The starting design is a nanobody modelled against a mostly helical face of 7,8-dihydroneopterin aldolase from Gammaproteobacteria. All structures and binding effects here are computed estimates that only experiments could confirm.

Target: MDSILIEGLEVDTIIGVHEHERNNRQPVVIDLELSVDITAAAQSDNLGDTVSYGDIARAVTALVEESRYQLVETLAERIATMVLADFDVEGVRVKVAKPAAVPNARTVAVSIERSA

Starting nanobody: QVQLQESGGGLVQPGGSLRLSCAASGSVSSIMLMGWYRQPPGKQREWVATIGSSGKAYYADSVKGRFAISRDNAKNTVYLQMNDLKPEDTAVYYCNARTDYDTSWGQGTQVTVSS

Here is the predicted structure of the unmutated complex.
Amino acid sequence: MDSILIEGLEVDTIIGVHEHERNNRQPVVIDLELSVDITAAAQSDNLGDTVSYGDIARAVTALVEESRYQLVETLAERIATMVLADFDVEGVRVKVAKPAAVPNARTVAVSIERSA
Amino acid sequence: QVQLQESGGGLVQPGGSLRLSCAASGSVSSIMLMGWYRQPPGKQREWVATIGSSGKAYYADSVKGRFAISRDNAKNTVYLQMNDLKPEDTAVYYCNARTDYDTSWGQGTQVTVSS
């Protein structure tokens, strides 16, 4: 299955279990891989034959910015559920990273894959 | 549970305006996001606009600059002001509300843009 990638969406949100995390926004980085057949759009060059990745990125940004989950696993699940429910894609792989979660690590992330 | 009631749809000429309303009831304190979606004839439902509890609004490219979403938290109501309407805006418009774990949808209201 072909895919469209949206990489590096940086969004400030409330995420984590610690008291300082409950009260202070921190950035998370979202990557999305959208499973969608791009054959029709590639052949026709018609905007109507493709999924709007800009709209998906904005909708995901809205969800993440307003969320207050404790676990990145929960946030990733909610992103996947919304994308599959609201947009015409066959599947989505969602990565949610907390770059500052472990001082001596480049990042800590969860990655999930869900299909329609 | 959250229950949603849309209103304000109708028939309008191209270039015209309509204002949709969506009143929320039930467990309204749990609502994180409210939004508008639309289903054009013969097509899948598509996202139109979303507003958070902070009042920050997000729009699909197809409606940016023409539509405005707003929220009255005291009335638990979200509005969609639709200006410069085009035949392509013809659809059933649905309101939704997202809580931490659930999404609730309204019944939809028909908007028809026709000369």

Numbering runs sequentially along each chain, without an antibody scheme. The binder's CDR1 and CDR2 loops lie along the helix bearing target A62, L63, E65 and E66, while CDR3 reaches target Y69, R78, M82 and D86. The framework also takes part, with binder W47 resting on target D55, R58, A59 and F87.

Problem: What happens when the binder's CDR2 takes S54G and K56R?

Solution: The pair is expected to help and becomes the best design so far. Glycine gives up serine's hydrogen bond to target E66, arginine keeps lysine's salt bridge to target E65, and binder Y58 gains packing against E66. The serine bond appears dispensable, though neither substitution can be credited alone.

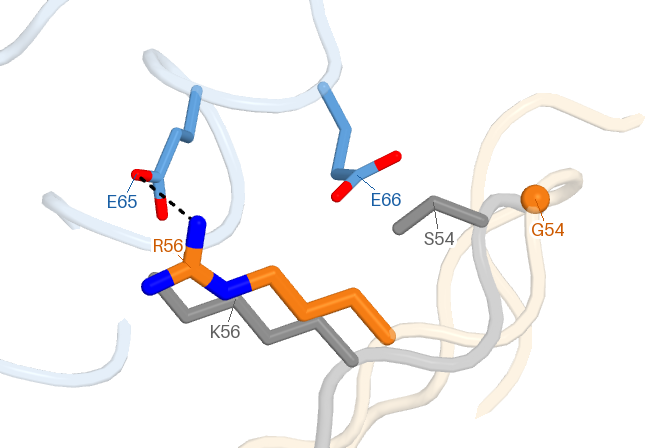
S54G and K56R beside target E65 and E66, with old side chains gray, new ones orange and target residues blue. Each close-up shows one of several predicted models, with close polar atoms joined by dashes; the text goes by what most predictions agree on, which may be fewer bonds.

Problem: How do L33Q in CDR1 and R98K in CDR3 fare?

Solution: They are expected to hurt badly, leaving no reliable pose. Binder L33 packs against target L63 and E66, while binder R98 lies on target M82 and pairs with D86. Glutamine adds polarity to a greasy contact, and lysine lacks arginine's broad, flat tip. Either could be responsible.

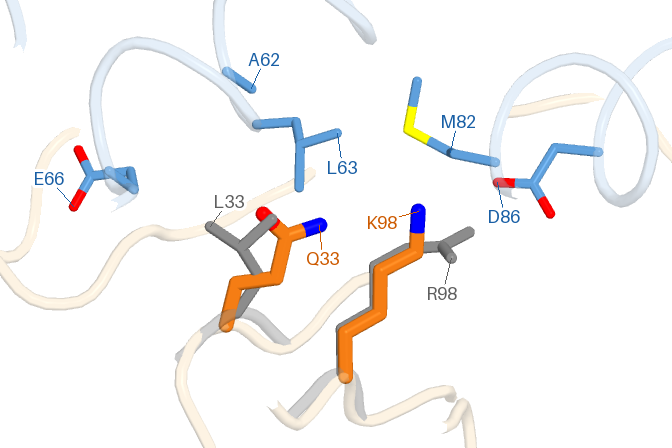
L33Q and R98K overlaid on the earlier pose, near target L63, E66, M82 and D86.

Problem: What about L33M with Y58N in CDR2?

Solution: A large loss is predicted, and the binder cannot be placed with confidence. Methionine stays hydrophobic but is more flexible than leucine. Asparagine removes a ring that packs on target A62 and E66 and hydrogen-bonds to E65 and E66, plausibly leaving the helix poorly covered.

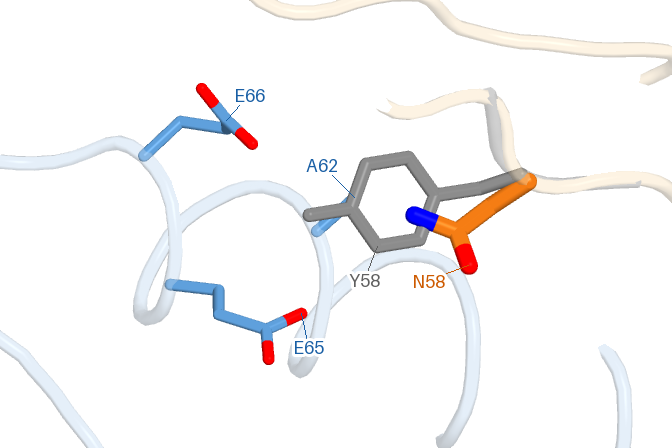
Y58N overlaid on the earlier pose, near target A62, E65 and E66.

Problem: How does the binder respond to two aromatics, L33W and R56F?

Solution: These should hurt severely, with no convincing pose emerging. Tryptophan may be too bulky beside target L63, and phenylalanine cannot form arginine's salt bridge to target E65.

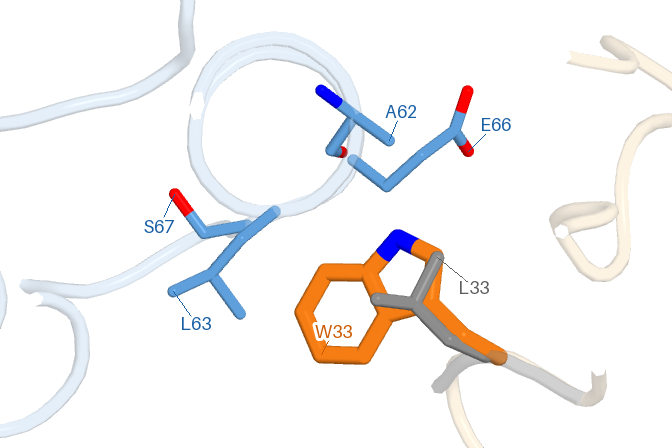
L33W overlaid on the earlier pose, near target A62, L63, E66 and S67.

Problem: What follows from R98H and T99R in CDR3?

Solution: The variant is expected to hurt. Histidine still touches target M82, but its link to D86 is a hydrogen bond in place of a salt bridge. Binder T99 only grazes target Y69, whereas R99 makes a backbone hydrogen bond with target R78. Binder N96 and W105 also reach D86, yet these additions apparently do not replace the charge pair.

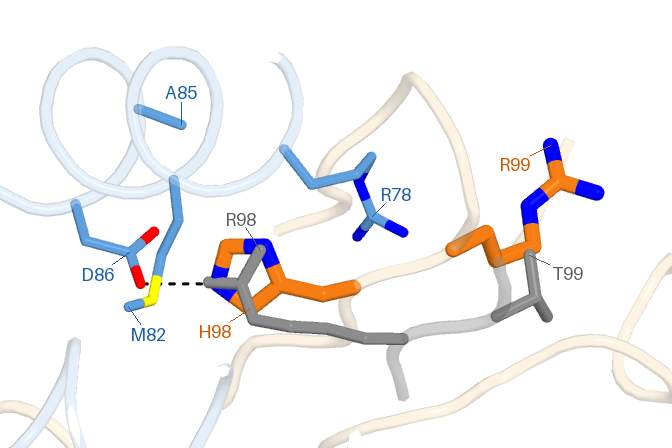
R98H and T99R near target R78, M82 and D86.

Problem: Where do L33K and R98Y lead?

Solution: Predicted binding falls sharply, and the pose is uncertain. Lysine brings a charge toward hydrophobic target L63, while tyrosine removes the charge facing target D86.

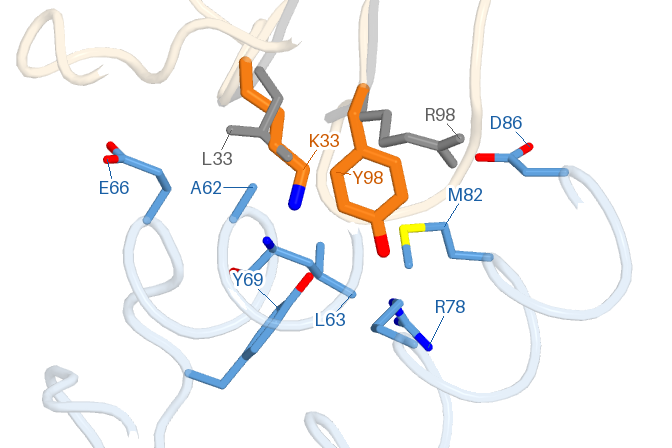
L33K and R98Y overlaid on the earlier pose, near target L63, E66, M82 and D86.

Problem: What if R98Y accompanies Y59F in CDR2?

Solution: This too is expected to hurt greatly, without a dependable pose. Binder Y59 bonds to target R58 through its backbone, which phenylalanine could also do, so suspicion falls on losing binder R98.

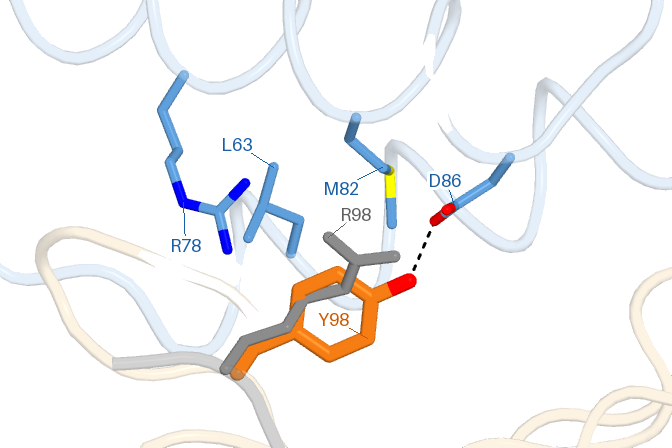
R98Y near target L63, R78, M82 and D86.

Problem: And R98Y with R56K?

Solution: The model predicts another steep drop and settles on no clear pose. Lysine at binder position 56 pairs with target E65 in the starting design. R98Y is the likelier cause, having now fared badly with three different partners, although it is never tested alone.

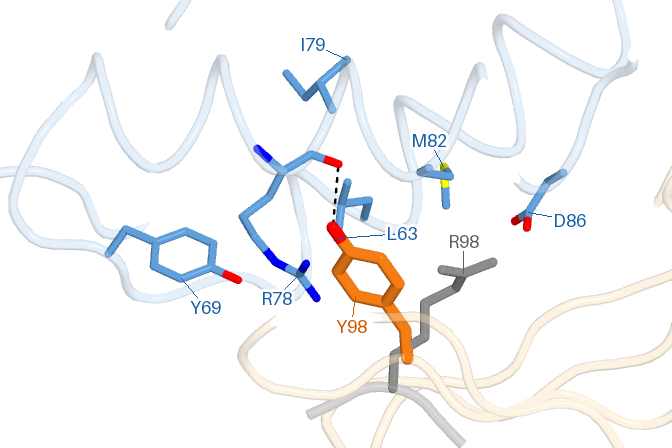
R98Y near target Y69, R78, M82 and D86.

Problem: What do L33I in CDR1 and D100E in CDR3 do?

Solution: Together they are expected to help, and both carry forward in the best design so far. Isoleucine preserves the packing on target L63 and E66. Glutamate, like aspartate, rests on target Y69 and makes backbone hydrogen bonds with Y69 and R78. Nearby, binder S53 regains hydrogen bonds to E66, and binder Y58 shifts from E66 toward target T61. The benefit may come from this adjusted fit.

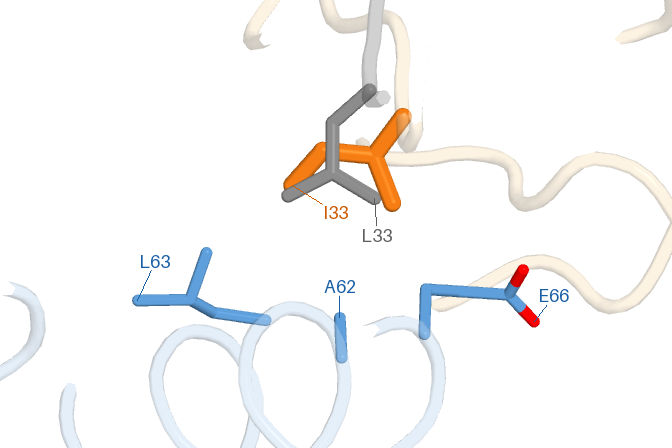
L33I beside target A62, L63 and E66.

Problem: How does CDR2 take Y58H and Y59N?

Solution: The pair should hurt. Histidine keeps tyrosine's hydrogen bond to target E65 and its contact with A62, but no longer packs on target R58 or T61. Asparagine retains the backbone bond to R58, so the smaller ring's reduced coverage is the likelier explanation.

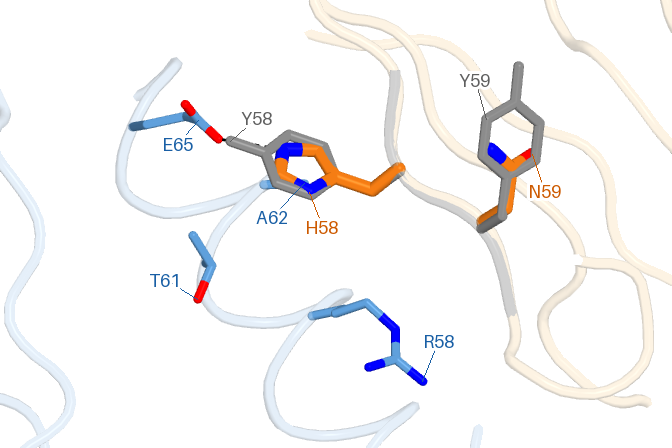
Y58H and Y59N near target R58, T61, A62 and E65.

Problem: What comes of M32Q and I33G in CDR1?

Solution: They are expected to hurt considerably. Methionine packs on target E66 and S67, whereas glutamine only brushes the stretch from E66 to Y69. Glycine has no side chain to replace isoleucine against target L63 and E66, so both positions lose their packing.

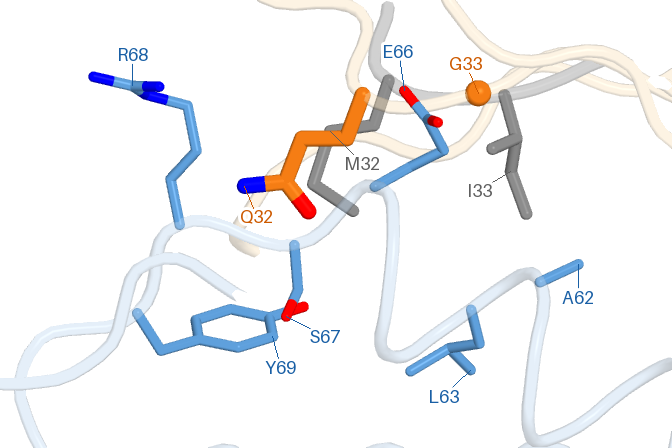
M32Q and I33G near target L63, E66, S67, R68 and Y69.

Problem: What is the effect of M32K with R56V?

Solution: Predicted binding weakens, and the nanobody docks differently. Binder residue 32 moves from target E66 and S67 to D86. Valine cannot keep the salt bridge to target E65 and instead lies on target A59, A62 and L63. These contacts belong to another arrangement, so they say little about the original one.

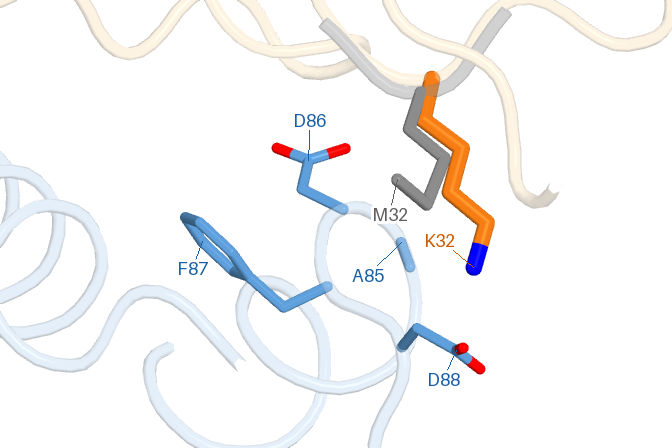
M32K near target A85, D86, F87 and D88, with the old binder overlaid on the new pose.

Problem: How about G52F in CDR2 with R98T?

Solution: The expected harm is large, and no trustworthy pose remains. Binder G52 just skims target E66, where a phenyl ring may have no room. Threonine is uncharged and probably too short to reproduce arginine's contacts with target M82 and D86.

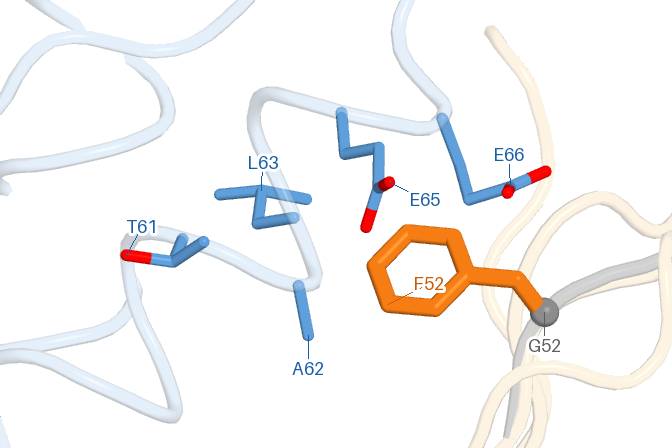
G52F overlaid on the earlier pose, near target A62, L63, E65 and E66.

Problem: What do I33S and Y58E bring?

Solution: They should hurt heavily, leaving the binder's placement unresolved. Serine offers little surface to target L63. Glutamate removes the ring covering target R58, T61 and A62, and may be repelled by target E65.

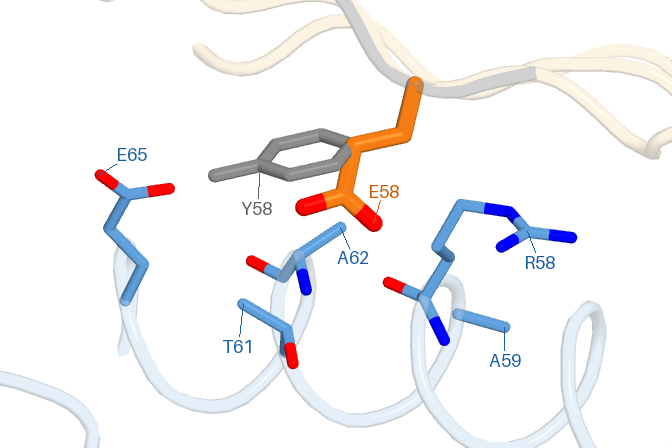
Y58E overlaid on the earlier pose, near target R58, T61, A62 and E65.

Problem: What happens on restoring two starting residues through R56K and E100D?

Solution: The reversal is expected to hurt a great deal. Yet lysine still pairs with target E65, and aspartate keeps glutamate's contacts with target Y69 and R78. The contacts do not explain the loss.

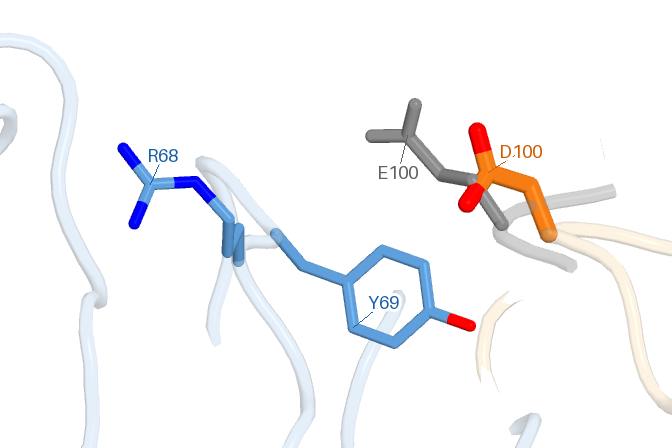
E100D beside target R68 and Y69.

Problem: How do Y58F and Y59E fare in CDR2?

Solution: This variant is expected to help, becoming the best design so far. Phenylalanine gives up the hydrogen bond to target E65 but packs on target R58, T61, A62 and E65, suggesting that the ring matters more than the hydroxyl. Glutamate keeps the backbone bond to R58, and its charge may suit that arginine, although no salt bridge appears. Binder S53 loses its backbone bond to target E66. Neither substitution's share is isolated.

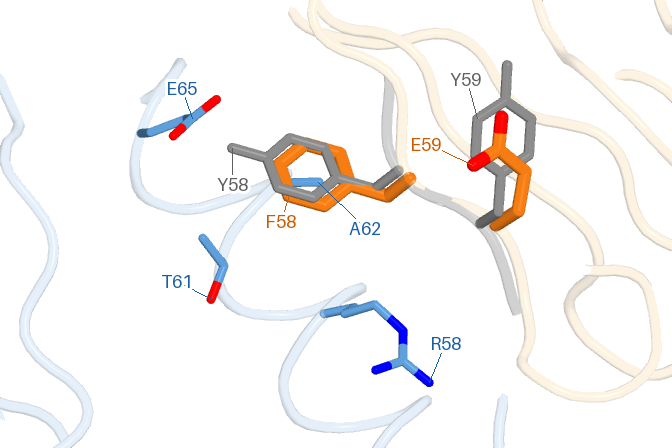
Y58F and Y59E near target R58, T61, A62 and E65.

The best design overall carries L33I, S54G, K56R, Y58F, Y59E and D100E. It has a confidently modelled interface and is predicted to bind far better than the start.

Final nanobody: QVQLQESGGGLVQPGGSLRLSCAASGSVSSIMIMGWYRQPPGKQREWVATIGSGGRAFEADSVKGRFAISRDNAKNTVYLQMNDLKPEDTAVYYCNARTEYDTSWGQGTQVTVSS

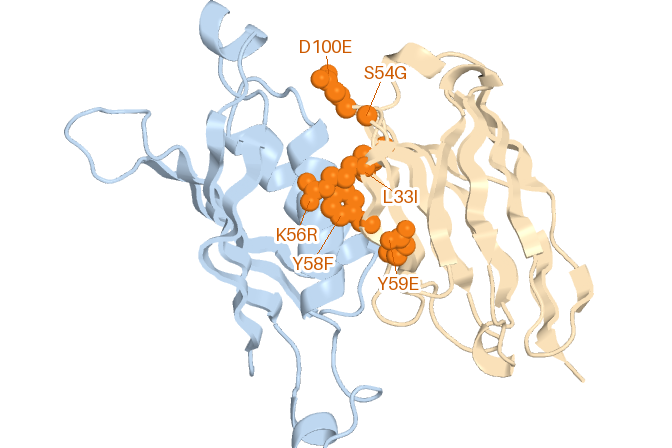
The final complex, with the target pale blue, the binder pale orange and side chains that differ from the start as orange spheres.

Because the substitutions come in pairs, preferences at single positions are inferences. The predictions favor a binder that covers the target helix with hydrophobic side chains: methionine at 32 against target E66, isoleucine or leucine at 33 against target L63, and a six-membered aromatic ring at 58 over target T61 and A62. They favor arginine at binder positions 56 and 98, facing target E65 and D86. Binder positions 59 and 100 hydrogen-bond through the backbone and carry glutamate in the best design. Framework Y37, W47 and D61 contribute contacts but are never varied.

The predictions argue against polar, tiny or very bulky residues at binder position 33, losing the six-membered ring at 58, and replacing R98, which fares worse in every variant that tries it.